The surface covered by the antibody Fv on this Bifidobacterium serine-pyruvate aminotransferase sequence, possibly one domain of the enzyme, comprised the N-terminal segment, an arginine-bearing helix, a turn between strands and an acidic patch. Nothing was tested at the bench: structures and effects on binding alike were model predictions.

Target: MAVIRETDIIAGMDAYDTWCDAARKLIGTEPPTRIAPTLPRPTMALAVRYSLHMLETKAPGPGVEVRVAPWGAVKILDGPASDPHNLTPPDVIELDPDVWLRVASGVTTWSEEREAGHISAVGERDDLSAILPLG

Starting design: VH: EVKLLESGPGLVQPSQTLSLTCTVSGFSLTKYVVSWVRQPPGKGLEWIAAIYQGGKKYYNSALKSRLSINRDTSKSQVFLKMNSLQTEDTAIYFCTREGYISPFDYWGPGTMVTVSS VL: DIQMTQSPPSLSASLGDKVTITCQASQDVYMDLAWYQQKPGKAPRQLIRYIDELDLGTPSRFSGSGSGRDFSFSISNVASEDIASYYCLQSFYNYTFGAGTKLEIK

Predicted starting complex, target first:
Amino acid sequence: MAVIRETDIIAGMDAYDTWCDAARKLIGTEPPTRIAPTLPRPTMALAVRYSLHMLETKAPGPGVEVRVAPWGAVKILDGPASDPHNLTPPDVIELDPDVWLRVASGVTTWSEEREAGHISAVGERDDLSAILPLG
Amino acid sequence: EVKLLESGPGLVQPSQTLSLTCTVSGFSLTKYVVSWVRQPPGKGLEWIAAIYQGGKKYYNSALKSRLSINRDTSKSQVFLKMNSLQTEDTAIYFCTREGYISPFDYWGPGTMVTVSS
Amino acid sequence: DIQMTQSPPSLSASLGDKVTITCQASQDVYMDLAWYQQKPGKAPRQLIRYIDELDLGTPSRFSGSGSGRDFSFSISNVASEDIASYYCLQSFYNYTFGAGTKLEIK
Repeated sequence: MAVIRETDIIAGMDAYDTWCDAARKLIGTEPPTRIAPTLPRPTMALAVRYSLHMLETKAPGPGVEVRVAPWGAVKILDGPASDPHNLTPPDVIELDPDVWLRVASGVTTWSEEREAGHISAVGERDDLSAILPLG
Repeated sequence: EVKLLESGPGLVQPSQTLSLTCTVSGFSLTKYVVSWVRQPPGKGLEWIAAIYQGGKKYYNSALKSRLSINRDTSKSQVFLKMNSLQTEDTAIYFCTREGYISPFDYWGPGTMVTVSS
Repeated sequence: DIQMTQSPPSLSASLGDKVTITCQASQDVYMDLAWYQQKPGKAPRQLIRYIDELDLGTPSRFSGSGSGRDFSFSISNVASEDIASYYCLQSFYNYTFGAGTKLEIK
């Protein structure tokens, strides 16, 4: 299943822009890795799903599963497929929604969030800094 | 193996405060959402509250003024408090997990709470 | 607040029948519509997520459909193990369950 339906993409883009605007108003008022604007749950869901869609579009492939509970996951990057049903161990990255939105938007860098302990990664492909931010 | 287990007082009196504990295993509270859902005898399901992996909290708007959800991530425990109990709060209380692609994918067996004089 | 109107409240079916349960949301719930089965004395079990995606272990005779505000759940070839209550859930505006449908086999 697609992480966001085609008919929801405009709403997703609007929600992502809303998150970005709210987060940028908090820059300078709190530590960057703690920025988490208070937004309605639907706005968060759409923003996460749209930004994961941007990620899979920018870096398509079966190699790494990026999970942002509870709103979605995508597979990205070239290489052997992550497949829990066979001998190949999965490459998995797990992020909290606001952590993901911060690195996607460039509010923080990948290395800042990793240093803060906000990124859980299993496997060799555990650094997305070369493909972030998304815009 | 993912498991959730509720524990609570069983019988409480009206106007008292309900305290429930959900103990989880097989996953980290810092990675997954946990919710409380209740079901009065012979009635349907009602979501109560959720605590997200980053600590954000969401409440059923009709109950919000009486609710508090908290956790201890090091003990793998989620706590629910509900003040000013009424007989209408008599229900089975479930804790449940939200997966990254699936709402409420694992459930505890529930704990019965009876609010009676 | 979002309302979920589930119909019918009860159904009686013969083995092998097809049955259909509907849910209507008061607002667009996007893709965030799931279906749960609850057998007496048990916790609910997810059957379908994202409108029409069967959970692992859900028999293929279960199906979901719909969009926006209007959703359907069907069981083809009803079996005795399908005796249960069924609930829709929207999870876009927090969480709202439908009132439930009790399925009995006659």

Numbering runs sequentially along each chain rather than by an antibody scheme. Binder residues are marked VH or VL, and unmarked residues belong to the target.

The first mutant combined VH p.Gly54Ile + p.Glu98Leu + p.Tyr100Leu with VL p.Tyr50Leu. VH Glu98 had formed a salt bridge with Arg41, and VH Tyr100 had hydrogen-bonded to Arg67 while lying against Ala69 and Ala73. VH Gly54 had grazed Asp96, and VL Tyr50 had rested on Met1. The mutant underperformed the starting design badly in silico and could not be placed reliably. Stripping polar partners from the arginines was a plausible cause, though no mutation was tested alone.

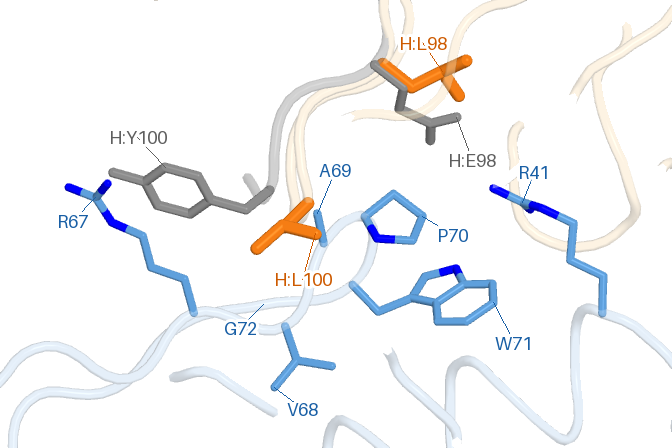
VH p.Tyr100Leu + p.Glu98Leu laid onto the earlier pose near Arg41, Arg67 and Pro70, with old side chains gray, new ones orange and target residues blue. These views use one predicted model apiece and draw its polar contacts as dashes; the text counts only contacts that most of the models share.

VL p.Asn94His changed a CDR-L3 residue that had only brushed Arg41. It was predicted to bind worse. The histidine pressed against Arg41, while VH Tyr52 lost contact with Trp71, so the ring may have disturbed the neighboring packing.

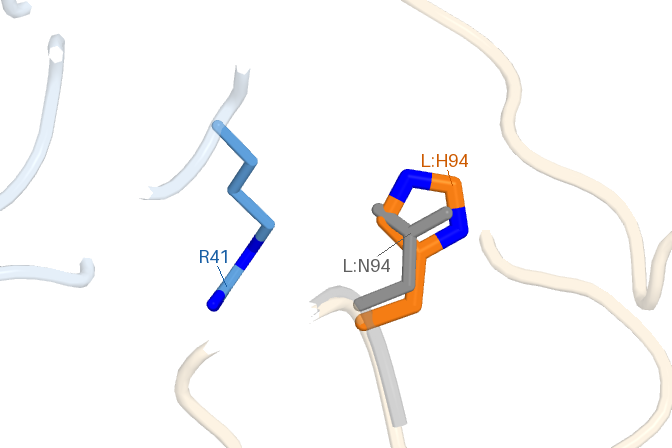
VL p.Asn94His beside Arg41.

Next came VH p.Gln53Asn with VL p.Ile51Met. The glutamine had hydrogen-bonded to the Ala69 backbone and leaned on Asp96; the isoleucine had scarcely reached Arg5. Predicted binding was about unchanged, and the starting design remained the running best. The shorter amide kept the Ala69 bond and added one to Asp96, apparently an even trade, while the methionine stayed peripheral.

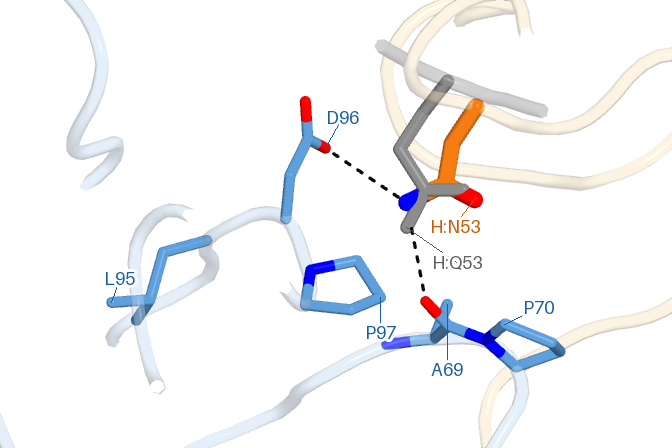
VH p.Gln53Asn with Ala69 and Asp96.

VH p.Tyr52Arg was paired with VL p.Phe92Pro. The tyrosine had hydrogen-bonded to Arg41 and covered Pro70 and Trp71, and the phenylalanine had lain over Pro42 and Leu46. The calculation strongly disfavored the pair and gave no trustworthy pose. A positive charge beside Arg41, the loss of aromatic packing or a proline-distorted CDR-L3 could each have contributed.

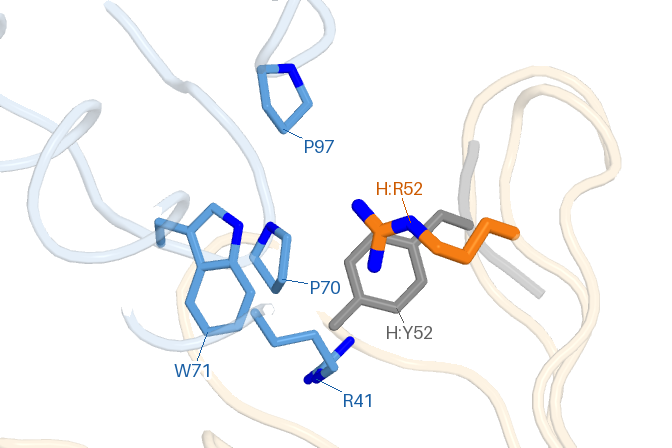
VH p.Tyr52Arg near Arg41, Pro70 and Trp71.

In VH p.Lys56Arg + p.Ser102Gly, the original lysine had bonded to the Pro37 backbone and formed a salt bridge with Asp98, whereas the serine had no consistent target partner. This mutant was predicted to bind better and became the running best. The arginine kept the lysine's interactions and also reached the Ala36 backbone, and VH Tyr52 settled against Arg41. A guanidinium can bridge neighboring carbonyls, which may have helped, but the glycine, still away from the target, could have acted through CDR-H3 shape.

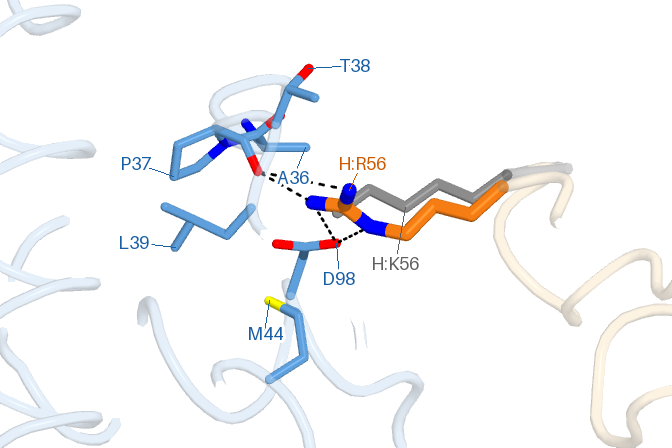
VH p.Lys56Arg with Ala36, Pro37 and Asp98.

VL p.Tyr30Ser removed a CDR-L1 ring that had contacted Asp8, Ala11 and Leu46, from a residue whose backbone bonded to Arg5. The mutant outperformed the running best in silico and replaced it. The serine hydrogen-bonded to Asp8 and VL Asp28 gained a salt bridge to Arg5, although VH Tyr52 no longer leaned on Arg41. This charged edge seemed to suit a small hydroxyl better than a bulky ring.

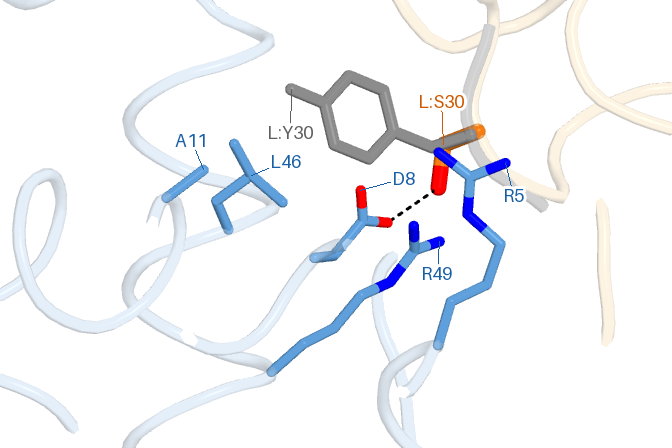
VL p.Tyr30Ser among Arg5, Asp8, Ala11 and Leu46.

VH p.Tyr52Asp + p.Arg56Lys then accompanied VL p.Ser30Tyr + p.Met31Gln. These altered the tyrosine at Arg41, Pro70 and Trp71, the arginine at Ala36, Pro37 and Asp98, the serine at Asp8, and a methionine touching Met1, Arg5 and Arg49. By the model, the mutant was far less likely to bind. VH Asp52 found no lasting partner, VH Lys56 kept only its salt bridge, and the link from VL Asp28 to Arg5 vanished as the VL tyrosine returned. VL Gln31 gained a bond to the Val3 backbone. Losing the VH ring and reversing the favored serine both looked costly, but their shares were unresolved.

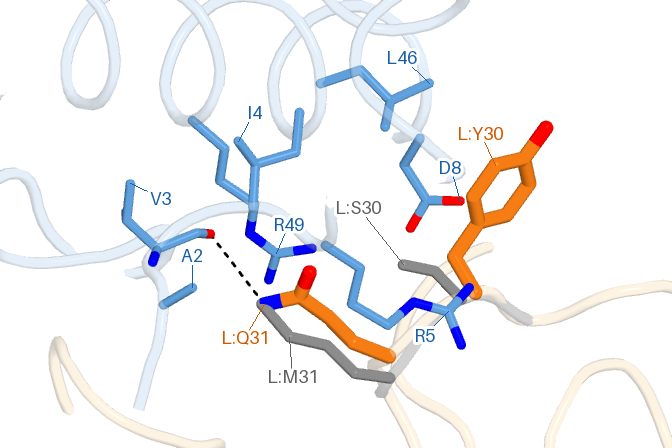
VL p.Met31Gln + p.Ser30Tyr near Val3, Arg5, Asp8 and Arg49.

Another mutant joined VH p.Arg56Lys + p.Tyr58Val + p.Glu98Ile to VL p.Ser91Phe. VH Arg56 had held Ala36, Pro37 and Asp98, and the others had all met Arg41: VH Tyr58 by packing, VH Glu98 by charge and VL Ser91 through its backbone. The combination was predicted to impair binding severely, and no dependable complex emerged. Arg41 had again lost its counter-charge, and the added phenylalanine may have crowded it.

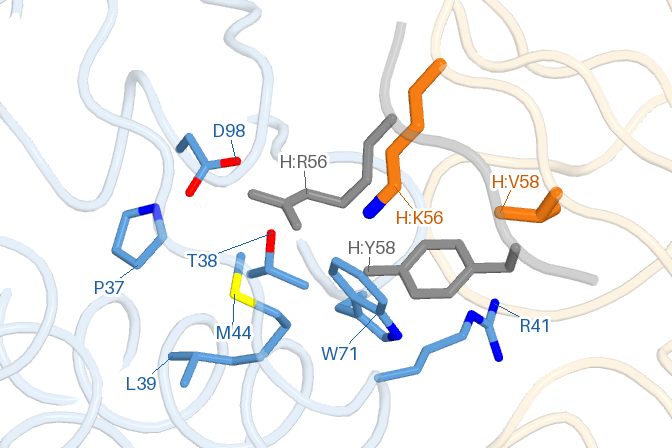
VH p.Arg56Lys + p.Tyr58Val near Pro37, Arg41 and Asp98.

VH p.Gly54Asn with VL p.Phe92Ser changed the glycine skirting Asp96 and the phenylalanine over Pro42 and Leu46, whose backbone now also bonded to Arg41. The calculation disfavored this mutant. The asparagine bonded to Asp98, but VH Arg56 lost its salt bridge there, and the serine made only glancing contact with Arg41 and Pro42. Uncovering the helix's hydrophobic face was a likely cost.

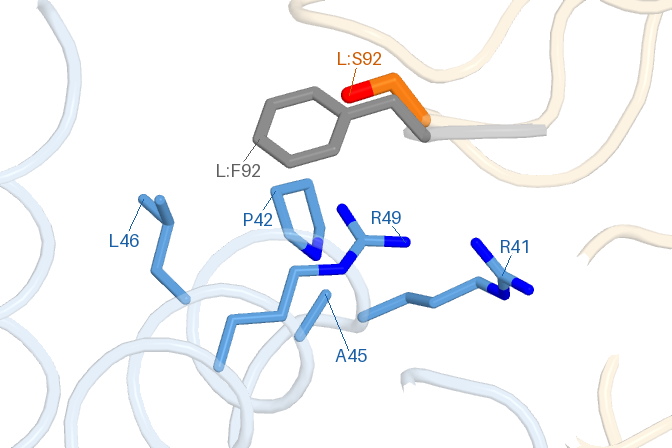
VL p.Phe92Ser facing Arg41, Pro42 and Leu46.

VH p.Gly54Asn was then tried alone, at the same glycine by Asp96. It performed about level with the running best in silico and was not kept. The amide again bonded to Asp98, and VH Tyr32 engaged Ala69 and Glu94. The added polar contacts perhaps only repaid the cost of displacing water.

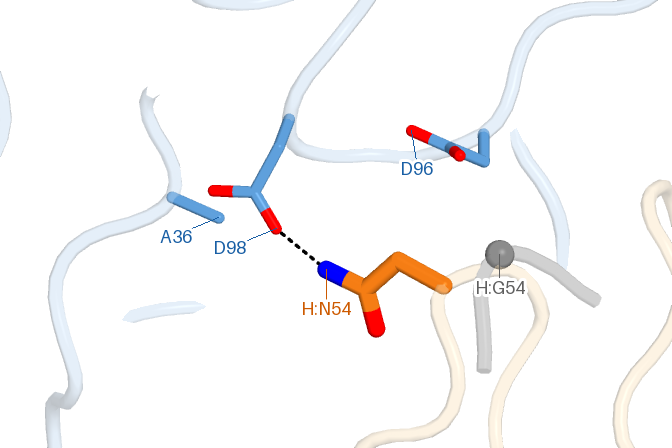
VH p.Gly54Asn beside Asp96 and Asp98.

VH p.Lys31Arg + p.Tyr52Phe came with VL p.Asp32Ile + p.Tyr50Ile. VH Lys31 had by then bonded to Glu94 and Ser120, VH Tyr52 to Arg41 and VL Asp32 to Arg49, while VL Tyr50 had covered Met1. This mutant was predicted to bind much worse. VH Arg31 merely touched Ser120, VH Phe52 kept its packing without the Arg41 bond, VL Ile32 met Arg49 without a charge, and VL Ile50 hardly reached Met1. The lost salt bridges and hydroxyl probably mattered together.

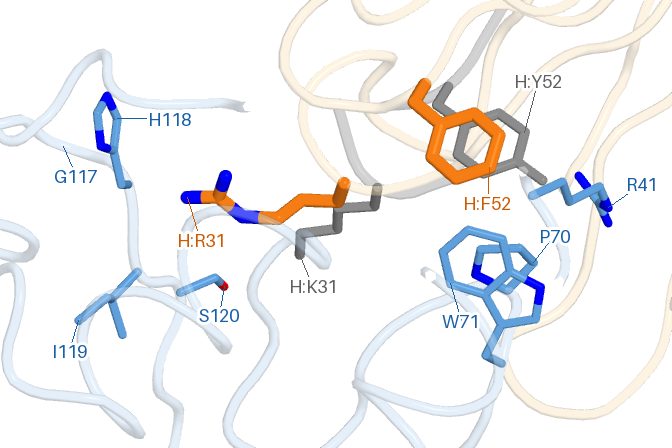
VH p.Lys31Arg + p.Tyr52Phe with Arg41, Pro70, Trp71 and Ser120.

VH p.Gly99Ser with VL p.Tyr50Phe altered a glycine skimming Ala69 and Pro70 and the tyrosine on Met1. The model found binding about as likely as before, and neither mutation was carried forward. Both new residues touched the target only lightly, suggesting room for small changes at these positions.

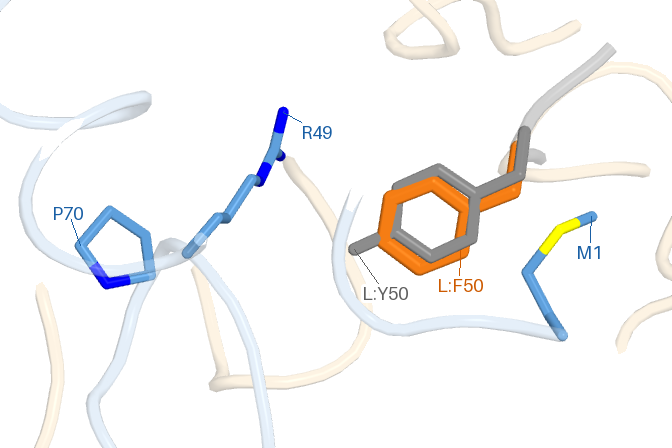
VL p.Tyr50Phe near Met1 and Arg49.

VL p.Phe92Ser on its own took away the ring over Pro42 and Leu46. It underperformed by a wide margin in silico. The serine left Leu46 uncovered and lost the backbone bond to Arg41, supporting a need for hydrophobic bulk here. The contacts did not explain why the penalty had been milder alongside VH p.Gly54Asn.

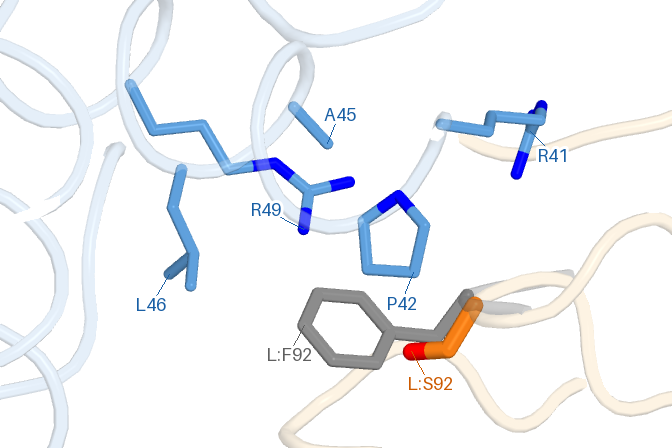
VL p.Phe92Ser with Arg41, Pro42, Ala45 and Leu46.

VH p.Tyr58Arg replaced a ring that had flanked Arg41. The calculation had no real preference, so the running best stood. The arginine still lay along Arg41 and bonded to the Leu39 backbone, while VL Phe92 lost its bond to Arg41. This position apparently did not require an aromatic residue.

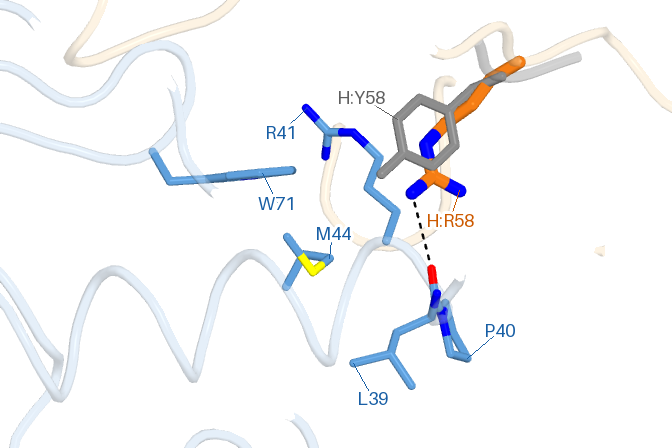
VH p.Tyr58Arg beside Leu39 and Arg41.

VH p.Gly54Asn + p.Arg56Lys + p.Tyr58Thr + p.Pro103Ala changed the glycine near Asp96, the arginine holding Ala36, Pro37 and Asp98, the tyrosine flanking Arg41, and a proline without regular target contact. The set was predicted to improve binding and became the running best. VH Asn54 bonded to Asp98, VH Lys56 shifted to the Leu39 backbone, and neither the threonine nor the alanine engaged the target. VH Lys31 reached Leu95 and VH Tyr32 met Ala69 and Glu94, while VH Tyr52 left Pro70 and VL Phe92 lost its Arg41 bond. Since the asparagine alone had been neutral, the loops may have readjusted together, and no single mutation could take the credit.

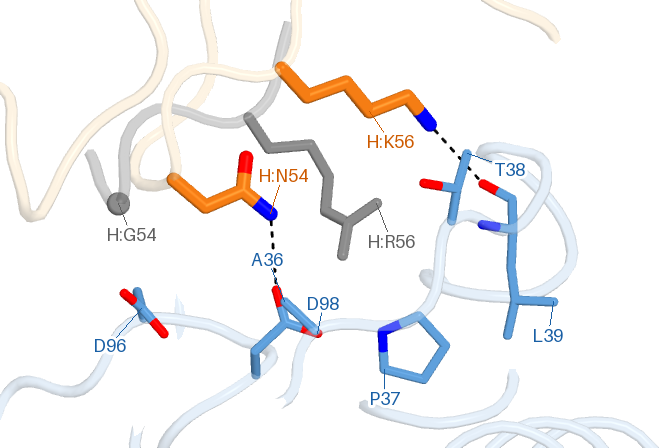
VH p.Arg56Lys + p.Gly54Asn near Leu39, Asp96 and Asp98.

That mutant was the overall best, with a confidently modelled interface, and was predicted to bind far better than the start. It carried VH p.Gly54Asn + p.Tyr58Thr + p.Ser102Gly + p.Pro103Ala and VL p.Tyr30Ser, with VH position 56 back to lysine.

Final design: VH: EVKLLESGPGLVQPSQTLSLTCTVSGFSLTKYVVSWVRQPPGKGLEWIAAIYQNGKKTYNSALKSRLSINRDTSKSQVFLKMNSLQTEDTAIYFCTREGYIGAFDYWGPGTMVTVSS VL: DIQMTQSPPSLSASLGDKVTITCQASQDVSMDLAWYQQKPGKAPRQLIRYIDELDLGTPSRFSGSGSGRDFSFSISNVASEDIASYYCLQSFYNYTFGAGTKLEIK

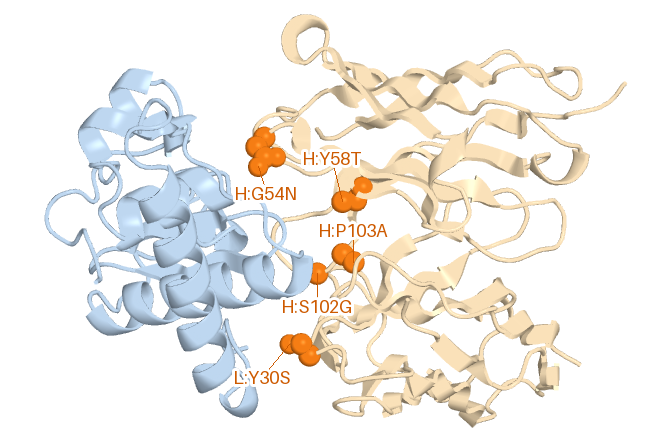
The final complex, with the target pale blue, the binder pale orange and side chains differing from the start as orange spheres.

The predictions favored a binder that enclosed Arg41 with a carboxylate at VH 98 and tyrosines at VH 52 and VL 95, met Arg49 with an acid at VL 32, and laid VH Tyr100 along Arg67 and the nearby turn. Support for these came from persistent contacts or combined mutations. Single mutations argued more directly for a large hydrophobic side chain at VL 92 over Pro42 and Leu46, and a small hydroxyl at VL 30 facing Asp8. CDR-H2 positions 54, 56 and 58 were more flexible, provided a hydrogen-bond donor faced Asp98, as it did in each favored design. The calculations argued against shrinking VL Phe92, putting histidine at VL 94, and combinations that removed VH Tyr52 or swapped the arginines' acidic partners for aliphatic side chains.